# Study Questions on a Nanobody Against a Bacterial Short-Chain Dehydrogenase/Reductase

Target, a bacterial short-chain alcohol dehydrogenase/reductase: MHFYFITGTSSGIGKALAEQLLLREDVRVYGISRTSGINHPNYQHIFADLSDAAQLNQLYPLFKKVYQQTDSVYLINNAAVIEPIRYAGDFSEQAIQQFIQVNLNTPVQLINAFLNIPDTDFQKRVILNVSSGAATKVIDGWSLYGSTKAALDHFSLHIAKELQIKGEGKTTVFSIAPGVVDTPMQEKIRNTAEENFSTVDRFNQLKQNNELVSASIISEKYIRILDQPLDFPNVIFSLRDIS

Starting nanobody (the binder): QVQLQESGGGLVQAGGSLTLSCAVSGLISSIMAVGWFRQAPGKEREFVAAIILSDGRTYYTDSVKGRFTISRDNAKNTVFLQMNSLKPEDTAVYYCAAIPVVIEEFITQPGEWDYWGQGTQVTVSS

In silico complex, binder last:
Amino acid sequence: MHFYFITGTSSGIGKALAEQLLLREDVRVYGISRTSGINHPNYQHIFADLSDAAQLNQLYPLFKKVYQQTDSVYLINNAAVIEPIRYAGDFSEQAIQQFIQVNLNTPVQLINAFLNIPDTDFQKRVILNVSSGAATKVIDGWSLYGSTKAALDHFSLHIAKELQIKGEGKTTVFSIAPGVVDTPMQEKIRNTAEENFSTVDRFNQLKQNNELVSASIISEKYIRILDQPLDFPNVIFSLRDIS
Amino acid sequence: QVQLQESGGGLVQAGGSLTLSCAVSGLISSIMAVGWFRQAPGKEREFVAAIILSDGRTYYTDSVKGRFTISRDNAKNTVFLQMNSLKPEDTAVYYCAAIPVVIEEFITQPGEWDYWGQGTQVTVSS
């Protein structure tokens, strides 16, 4: 049996990923978001506000209840915010705190809880963080987004090294940029005022020129990695590097 | 710190109706769901209904489907249980409960809920 915990399943990549996994019979998918858009007998929704650190502590009992010594367990940190898109100096304190909570603290909290599961209680464990090209490419107006994704990438490298040092062979960790995907987040990017994001016209051209990839194609690539993690030796990479 | 106060219980004839209210106060923004449980004398506390505050989705135990409706008034932070076509077997103490994170699989289990009201008696006479 394969148990998938996916943040941000109400739309975009997270929804497409959950729906594709649910085509299989030996899966259970736990989606984590404020709202549910999936109805399937093998899907269970966890209603949570990912900007509220205290709510995430309630996931420990579930992690201990569902995993079996013969099962594979998966954590996919997909939920993220892109707004506010604007120059530094113009953020409210609350916006900074919520942005960092959703994009960095929440994945770190979930990874920490997931790694606390004893290695006797599962057969295989995969942690996959949905990253971004913005982690390494500087785009004006994206300082919170790019910085939180860069931090998550680097945290993923630390976890991989710690697992290697411990000789832990059942767990694989990834931080993988999906490329430019046709999602509600891309729509928010395109609707940003030019004074807050000088290259917005380039993103409008990606939509106009059909250069966006569907969430379902991107989800298929993520699933290949989840199925065969040992075929992918790098912790950090882009789905563009995979055929 | 969340506090829950039930009201609206009482004595009613079989076939009658009651509306229970649960006033929610304190750190309300930390709560994802409010629900109703009931306990008849000598029985375990059992799930009745719940509402997800973020999207309005509702859940009911089979014995009350079509008779009971859970709803909320967002402006007043109040959750209601409209109970129609009441039966003697609906006689119980009704408890309001709240939880910060709702795991759909466990929504019917009283042990998964963090905050509880004091309870209100509903008595249905034949």

Every structure and every binding outcome below was computed, and none was measured in a laboratory.

## CDR3 against the target's strand

Problem: What is the expected binding outcome of valine 102 to serine, in the binder's CDR3?

Solution: Probably much diminished binding, so the working design keeps Val102. This residue sits against the target's Phe47, on a strand, and its backbone also pairs with the backbone of Phe47 through hydrogen bonding. Serine still has a backbone, so the likelier loss is in the side chain: a small, polar group replaces a greasy one beside an aromatic ring. The model gives no trustworthy placement for the variant, so its own contacts cannot be read.

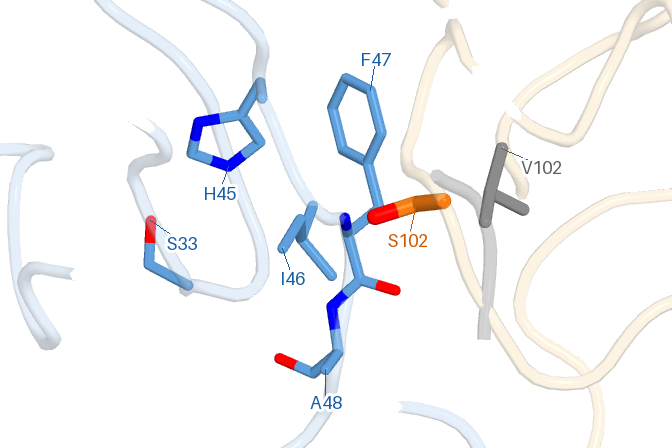
Close-up of valine 102 to serine, laid onto the earlier design's pose, with the old side chain in gray, the new one in orange and target residues, including Phe47, Ile46 and Ala48, in blue. Throughout, dashed lines are the polar contacts of just the one model drawn; the description keeps to bonds found in a majority of the models.

## The CDR2 loop

Problem: Is the isoleucine 52 to valine variant predicted to strengthen or weaken binding to the target?

Solution: Predicted to weaken it, by a wide margin; Ile52 stays. In the working design this CDR2 side chain rests on the target's Phe47. Valine is just as greasy but smaller, so it may fill the space beside the ring less well. That is a modest change for so large a predicted fall, and with no dependable pose for the variant, the contacts do not fully explain it.

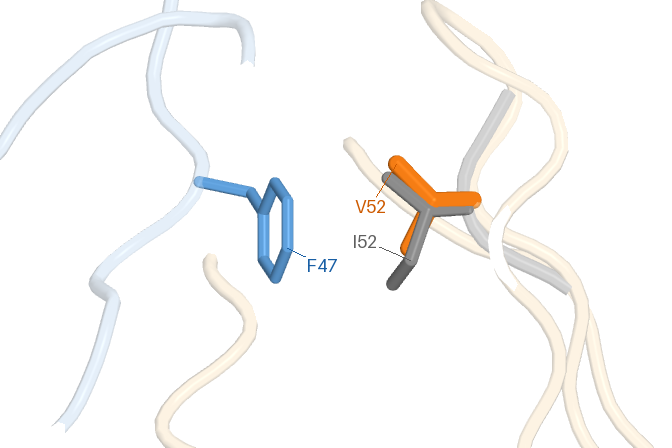
Close-up of isoleucine 52 to valine, laid onto the earlier design's pose, with the target's Phe47.

Problem: I'm sorry to bother you, but could you say whether serine 54 to aspartate together with tyrosine 59 to arginine, both in CDR2, is a favourable change for binding the target?

Solution: No, unfavourable: predicted binding is far weaker, and neither mutation is carried forward. Before the change, the side chain of Ser54 hydrogen-bonds to the backbone of the target's Arg34 and also lies against that residue, while Tyr59 only grazes Phe47. Aspartate's negative charge might have been expected to suit Arg34, so the contacts do not explain the result. The variant has no reliable modelled pose, and the two mutations cannot be judged separately.

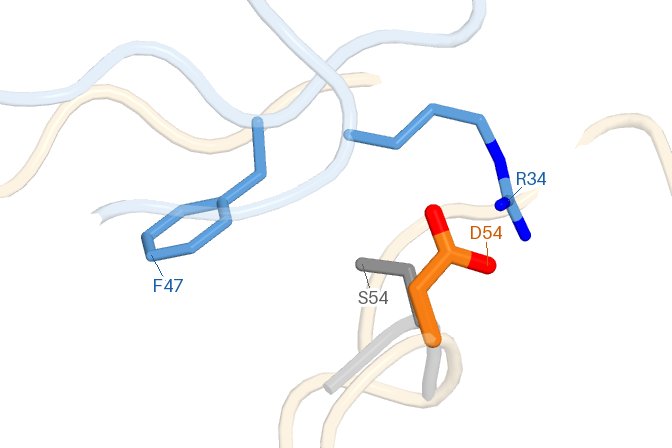
Close-up of serine 54 to aspartate, laid onto the earlier design's pose, with the target's Arg34 and Phe47.

Problem: Would aspartate 55 to methionine, in CDR2, disrupt binding to the target?

Solution: No, it is predicted to enhance binding, and Met55 enters the working design. Asp55 touches only Thr35, in a target loop. Met55 keeps that contact and adds one with Phe47. A long, greasy side chain probably suits the aromatic ring better than a short, charged one. The modelled gain comes despite a loss elsewhere: the backbone of the binder's Ser30, in CDR1, no longer hydrogen-bonds to the target's Gln55.

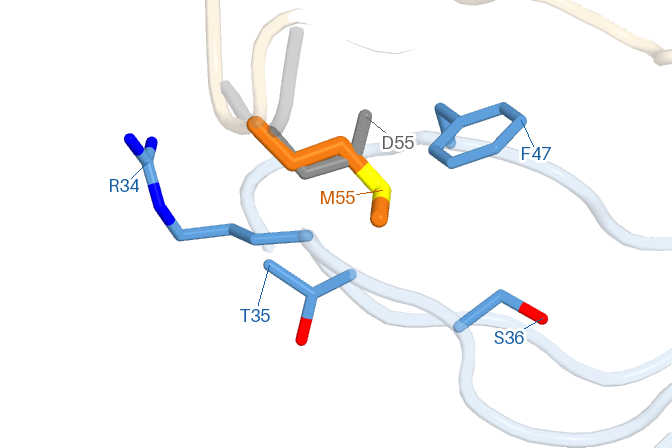
Close-up of aspartate 55 to methionine, with the target's Arg34, Thr35, Ser36 and Phe47.

## CDR2 and CDR3 side chains

Problem: Assume methionine 55 to leucine and valine 101 to histidine were introduced together. Is binding to the target predicted to drop?

Solution: Yes, predicted to drop, and steeply. Met55 and Val101 both remain. Met55 reaches Thr35 and Phe47, while Val101, in CDR3, touches Ala48, Gln55 and Gln58 of the target. Leucine is still greasy, whereas histidine is a larger and more polar replacement for valine, which makes it the more natural suspect. That is only an inference, because the mutations were made as a pair and the variant settles into no convincing pose.

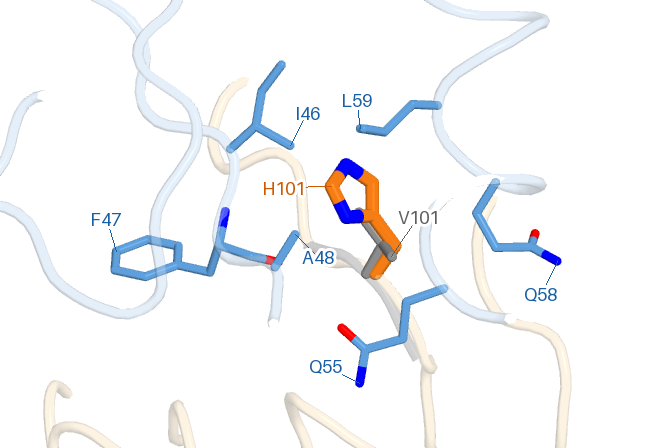
Close-up of valine 101 to histidine, laid onto the earlier design's pose, with the target's Ile46, Phe47, Ala48, Gln55, Gln58 and Leu59.

Problem: Would you expect phenylalanine 106 to glutamate, in CDR3, to help this binder engage the target?

Solution: No, it should hinder engagement severely, according to the prediction, so Phe106 is kept. Its ring lies against Lys65, on a target helix. By charge alone, glutamate might look like a good partner for that lysine, yet the model finds no firm placement for the variant. The recorded contact does not explain the fall; losing a large aromatic side chain may matter more than gaining a charge here.

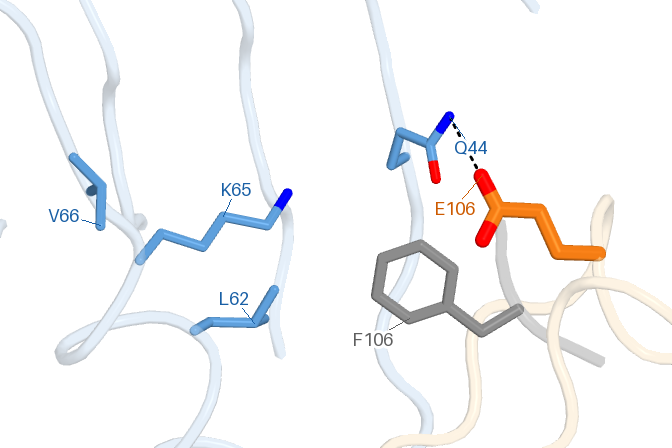
Close-up of phenylalanine 106 to glutamate, with the target's Gln44, Leu62, Lys65 and Val66.

Problem: What is the expected binding outcome of isoleucine 52 to phenylalanine, in CDR2?

Solution: Probably greatly diminished binding, and the working design retains Ile52. The isoleucine contacts the target's Phe47. An added aromatic ring could in principle suit another ring, but phenylalanine is bulkier and may not fit the space available. Valine, which is smaller than isoleucine, is also predicted to be far worse here, so this position seems sensitive to size in both directions. No sound pose is available to show where the new ring would go.

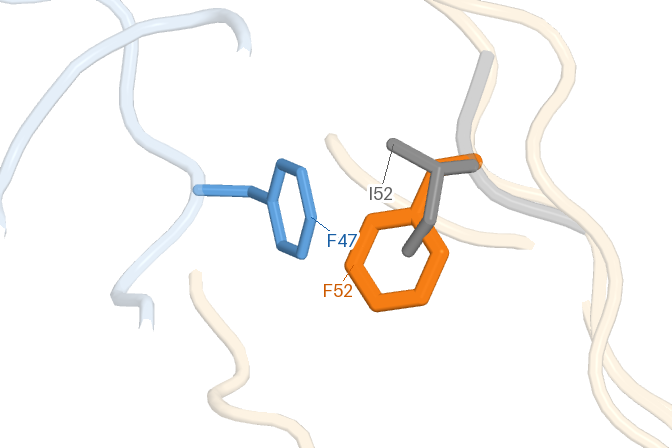
Close-up of isoleucine 52 to phenylalanine, laid onto the earlier design's pose, with the target's Phe47.

Problem: Is the tyrosine 59 to lysine variant, also in CDR2, predicted to strengthen or weaken binding to the target?

Solution: Predicted to weaken it, again by a large amount, so Tyr59 stays. The tyrosine makes only slight contact with the target's Phe47, which is too little to account for such a drop. Lysine exchanges an aromatic ring for a flexible positive charge, a change that might also affect the binder itself, but the contacts cannot settle that. The variant's position on the target is not predicted with confidence.

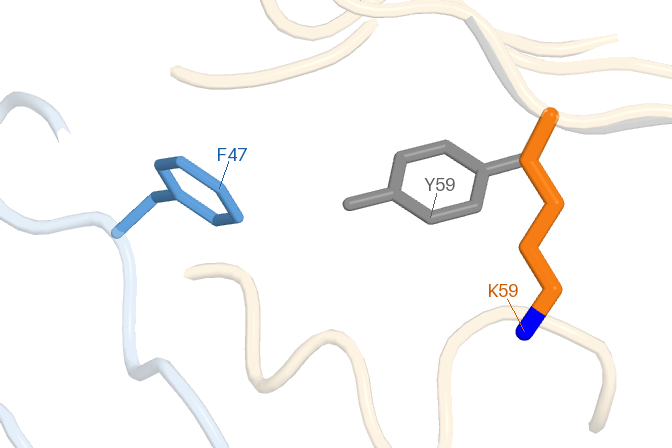
Close-up of tyrosine 59 to lysine, laid onto the earlier design's pose, with the target's Phe47.

## Paired positions across the three loops

Problem: I'm sorry to bother you, but could you say whether methionine 32 to tyrosine in CDR1, combined with glutamate 104 to serine in CDR3, is a favourable change for binding the target?

Solution: No, unfavourable, with a large predicted loss; both original residues remain. Met32 lies on the target's Phe47 and Ala48. Glu104 does more: its backbone pairs with that of His45, its side chain hydrogen-bonds to the same residue's backbone, and it touches Phe47. Serine is shorter and uncharged, so it may not replace the side-chain bond. The variant lacks a credible pose, and the share due to tyrosine 32 is unknown.

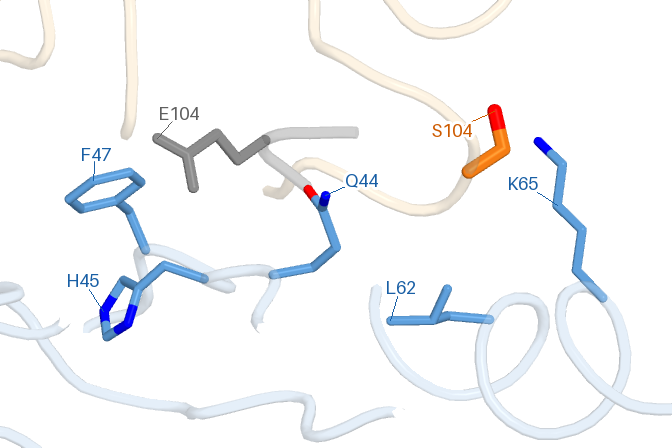
Close-up of glutamate 104 to serine, laid onto the earlier design's pose, with the target's Gln44, His45, Phe47, Leu62 and Lys65.

Problem: Would arginine 57 to aspartate in CDR2, together with phenylalanine 106 to tyrosine in CDR3, disrupt binding to the target?

Solution: Yes, binding is predicted to be badly disrupted, and the working design is unchanged. Arg57 lies along the target's Phe47, and Phe106 rests on Lys65. Tyrosine keeps an aromatic ring, while aspartate is shorter and reverses the charge at position 57, so the CDR2 mutation looks the more drastic of the two. Nothing separates their effects, however, and the model offers no secure pose to examine.

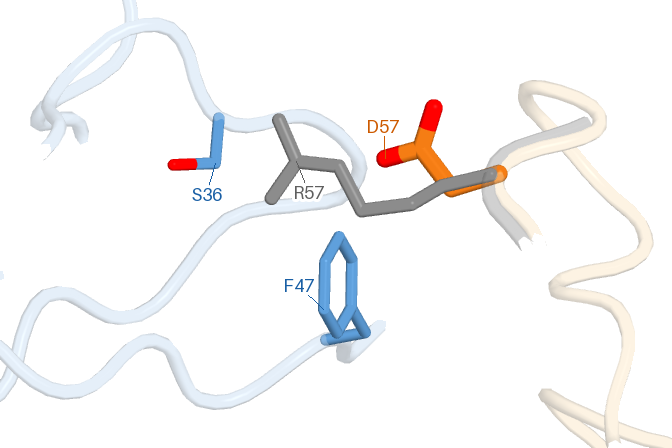
Close-up of arginine 57 to aspartate, laid onto the earlier design's pose, with the target's Ser36 and Phe47.

## CDR3 from end to end

Problem: Assume valine 101 to leucine were introduced. Is binding to the target predicted to drop?

Solution: No, it's predicted to rise, and Leu101 joins the working design. Val101 touches Ala48, Gln55 and Gln58. Leu101 keeps the first two, gives up Gln58, and gains Ile46 on the strand and Leu59 on the helix. The larger greasy side chain probably benefits from these two greasy neighbours.

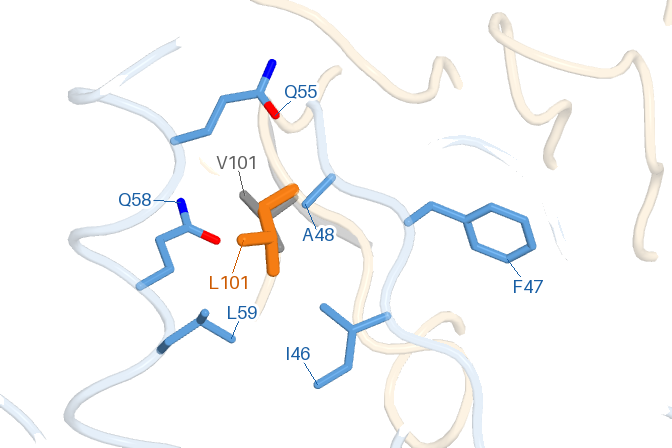
Close-up of valine 101 to leucine, with the target's Ile46, Phe47, Ala48, Gln55, Gln58 and Leu59.

Problem: Would you expect leucine 101 to threonine, made along with glutamate 104 to serine, to help this binder engage the target?

Solution: No, it should hinder engagement strongly, by prediction, and neither mutation is kept. Leu101 sits among Ile46, Ala48, Gln55 and Leu59, while Glu104 bonds to His45 through both backbone and side chain and also touches Phe47. Threonine is smaller and more polar than leucine, and serine is shorter than glutamate, so either could plausibly cost contact. The pair leaves the blame undivided, and no believable pose emerges.

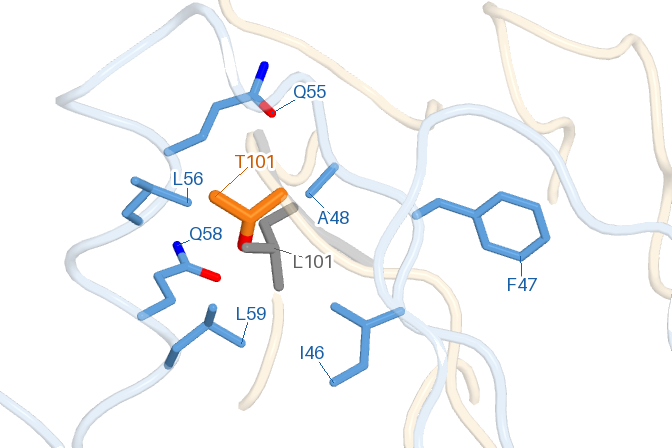
Close-up of leucine 101 to threonine, laid onto the earlier design's pose, with the target's Ile46, Phe47, Ala48, Gln55, Leu56, Gln58 and Leu59.

Problem: What is the expected binding outcome of methionine 55 to aspartate with glutamate 104 to aspartate?

Solution: Probably far weaker binding, so Met55 and Glu104 stay. The first mutation restores the starting residue, giving up a greasy side chain that touches Thr35 and Phe47. The second keeps the negative charge but shortens the side chain that bonds to the backbone of His45. Charge alone may therefore not be enough at position 104, though the pairing leaves this open, and the variant's pose is too uncertain to help.

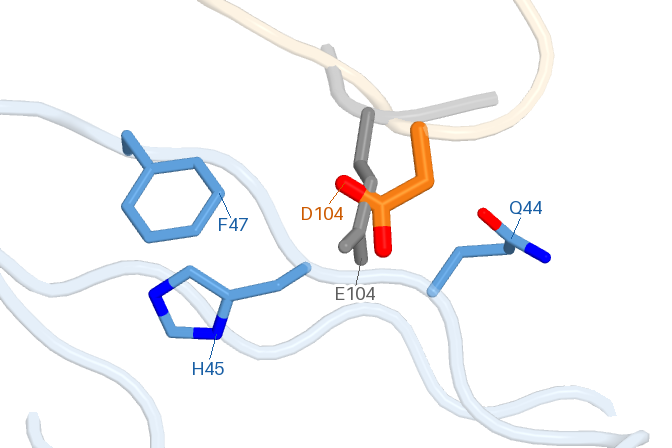
Close-up of glutamate 104 to aspartate, laid onto the earlier design's pose, with the target's Gln44, His45 and Phe47.

Problem: Is the variant with proline 100 to arginine and aspartate 114 to lysine, both in CDR3, predicted to strengthen or weaken binding to the target?

Solution: Predicted to strengthen it, and both mutations are carried forward. Pro100 offers a backbone hydrogen bond to Gln55; Arg100 instead forms a salt bridge with Asp52 and lies against Gln55. Asp114 loses its hydrogen bond to Gln58, and Lys114 makes only marginal contact there. Elsewhere, the binder's Glu105 trades a salt bridge with Arg28 for one with Lys65 and loses its backbone bond to Gln44, while Arg57 loses its bond to the backbone of Ser36. The new opposite-charge pairing at Asp52 is a plausible source of the gain, but the two mutations were not tested apart.

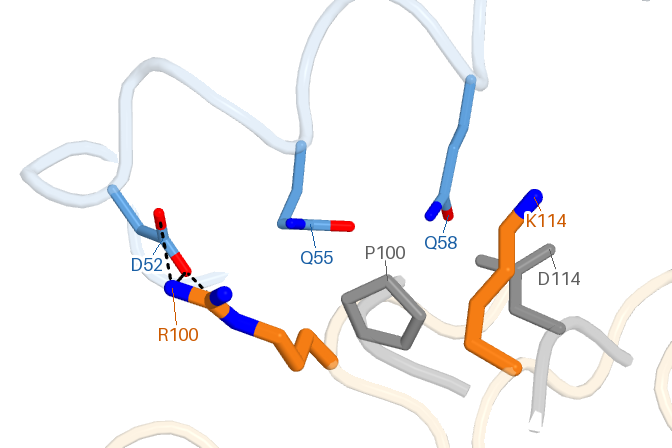
Close-up of proline 100 to arginine and aspartate 114 to lysine, with the target's Asp52, Gln55 and Gln58.

## The resulting design

The best design overall carries Met55, Leu101, Arg100 and Lys114. It is predicted to bind far better than the starting nanobody, with a confidently modelled interface.

Final design: QVQLQESGGGLVQAGGSLTLSCAVSGLISSIMAVGWFRQAPGKEREFVAAIILSMGRTYYTDSVKGRFTISRDNAKNTVFLQMNSLKPEDTAVYYCAAIRLVIEEFITQPGEWKYWGQGTQVTVSS

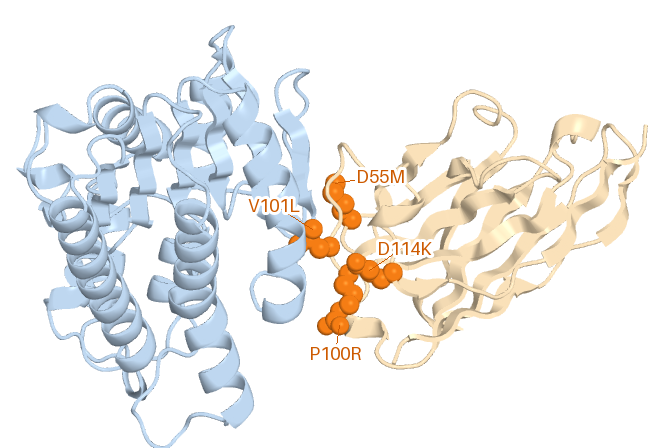
The whole final complex, with the target in pale blue, the binder in pale orange and the side chains that differ from the start as orange spheres.

## What this target wants from a binder

The predictions favor a greasy surface centred on the target's Phe47. Ile52 and Val102 both touch it, and each single mutation tried there is predicted to be far worse: position 52 tolerates neither smaller valine nor larger phenylalanine, and position 102 does not accept polar serine. At position 55, methionine is favored over aspartate; leucine remains unresolved because it was tried only in a pair.

Position 101 favors leucine over valine, beside Ile46 and Leu59. Histidine and threonine did poorly there, but only in company with other mutations. Position 106 favors phenylalanine over glutamate, despite nearby Lys65, and tyrosine was never isolated. Tyr59 is best left alone, since lysine is predicted to be far worse for reasons the contacts do not show.

Glu104 deserves caution: every variant that replaced it, with serine or aspartate, fell sharply, though always alongside another mutation. Near Asp52, a positive side chain at position 100 looks promising, with the credit still shared with Lys114.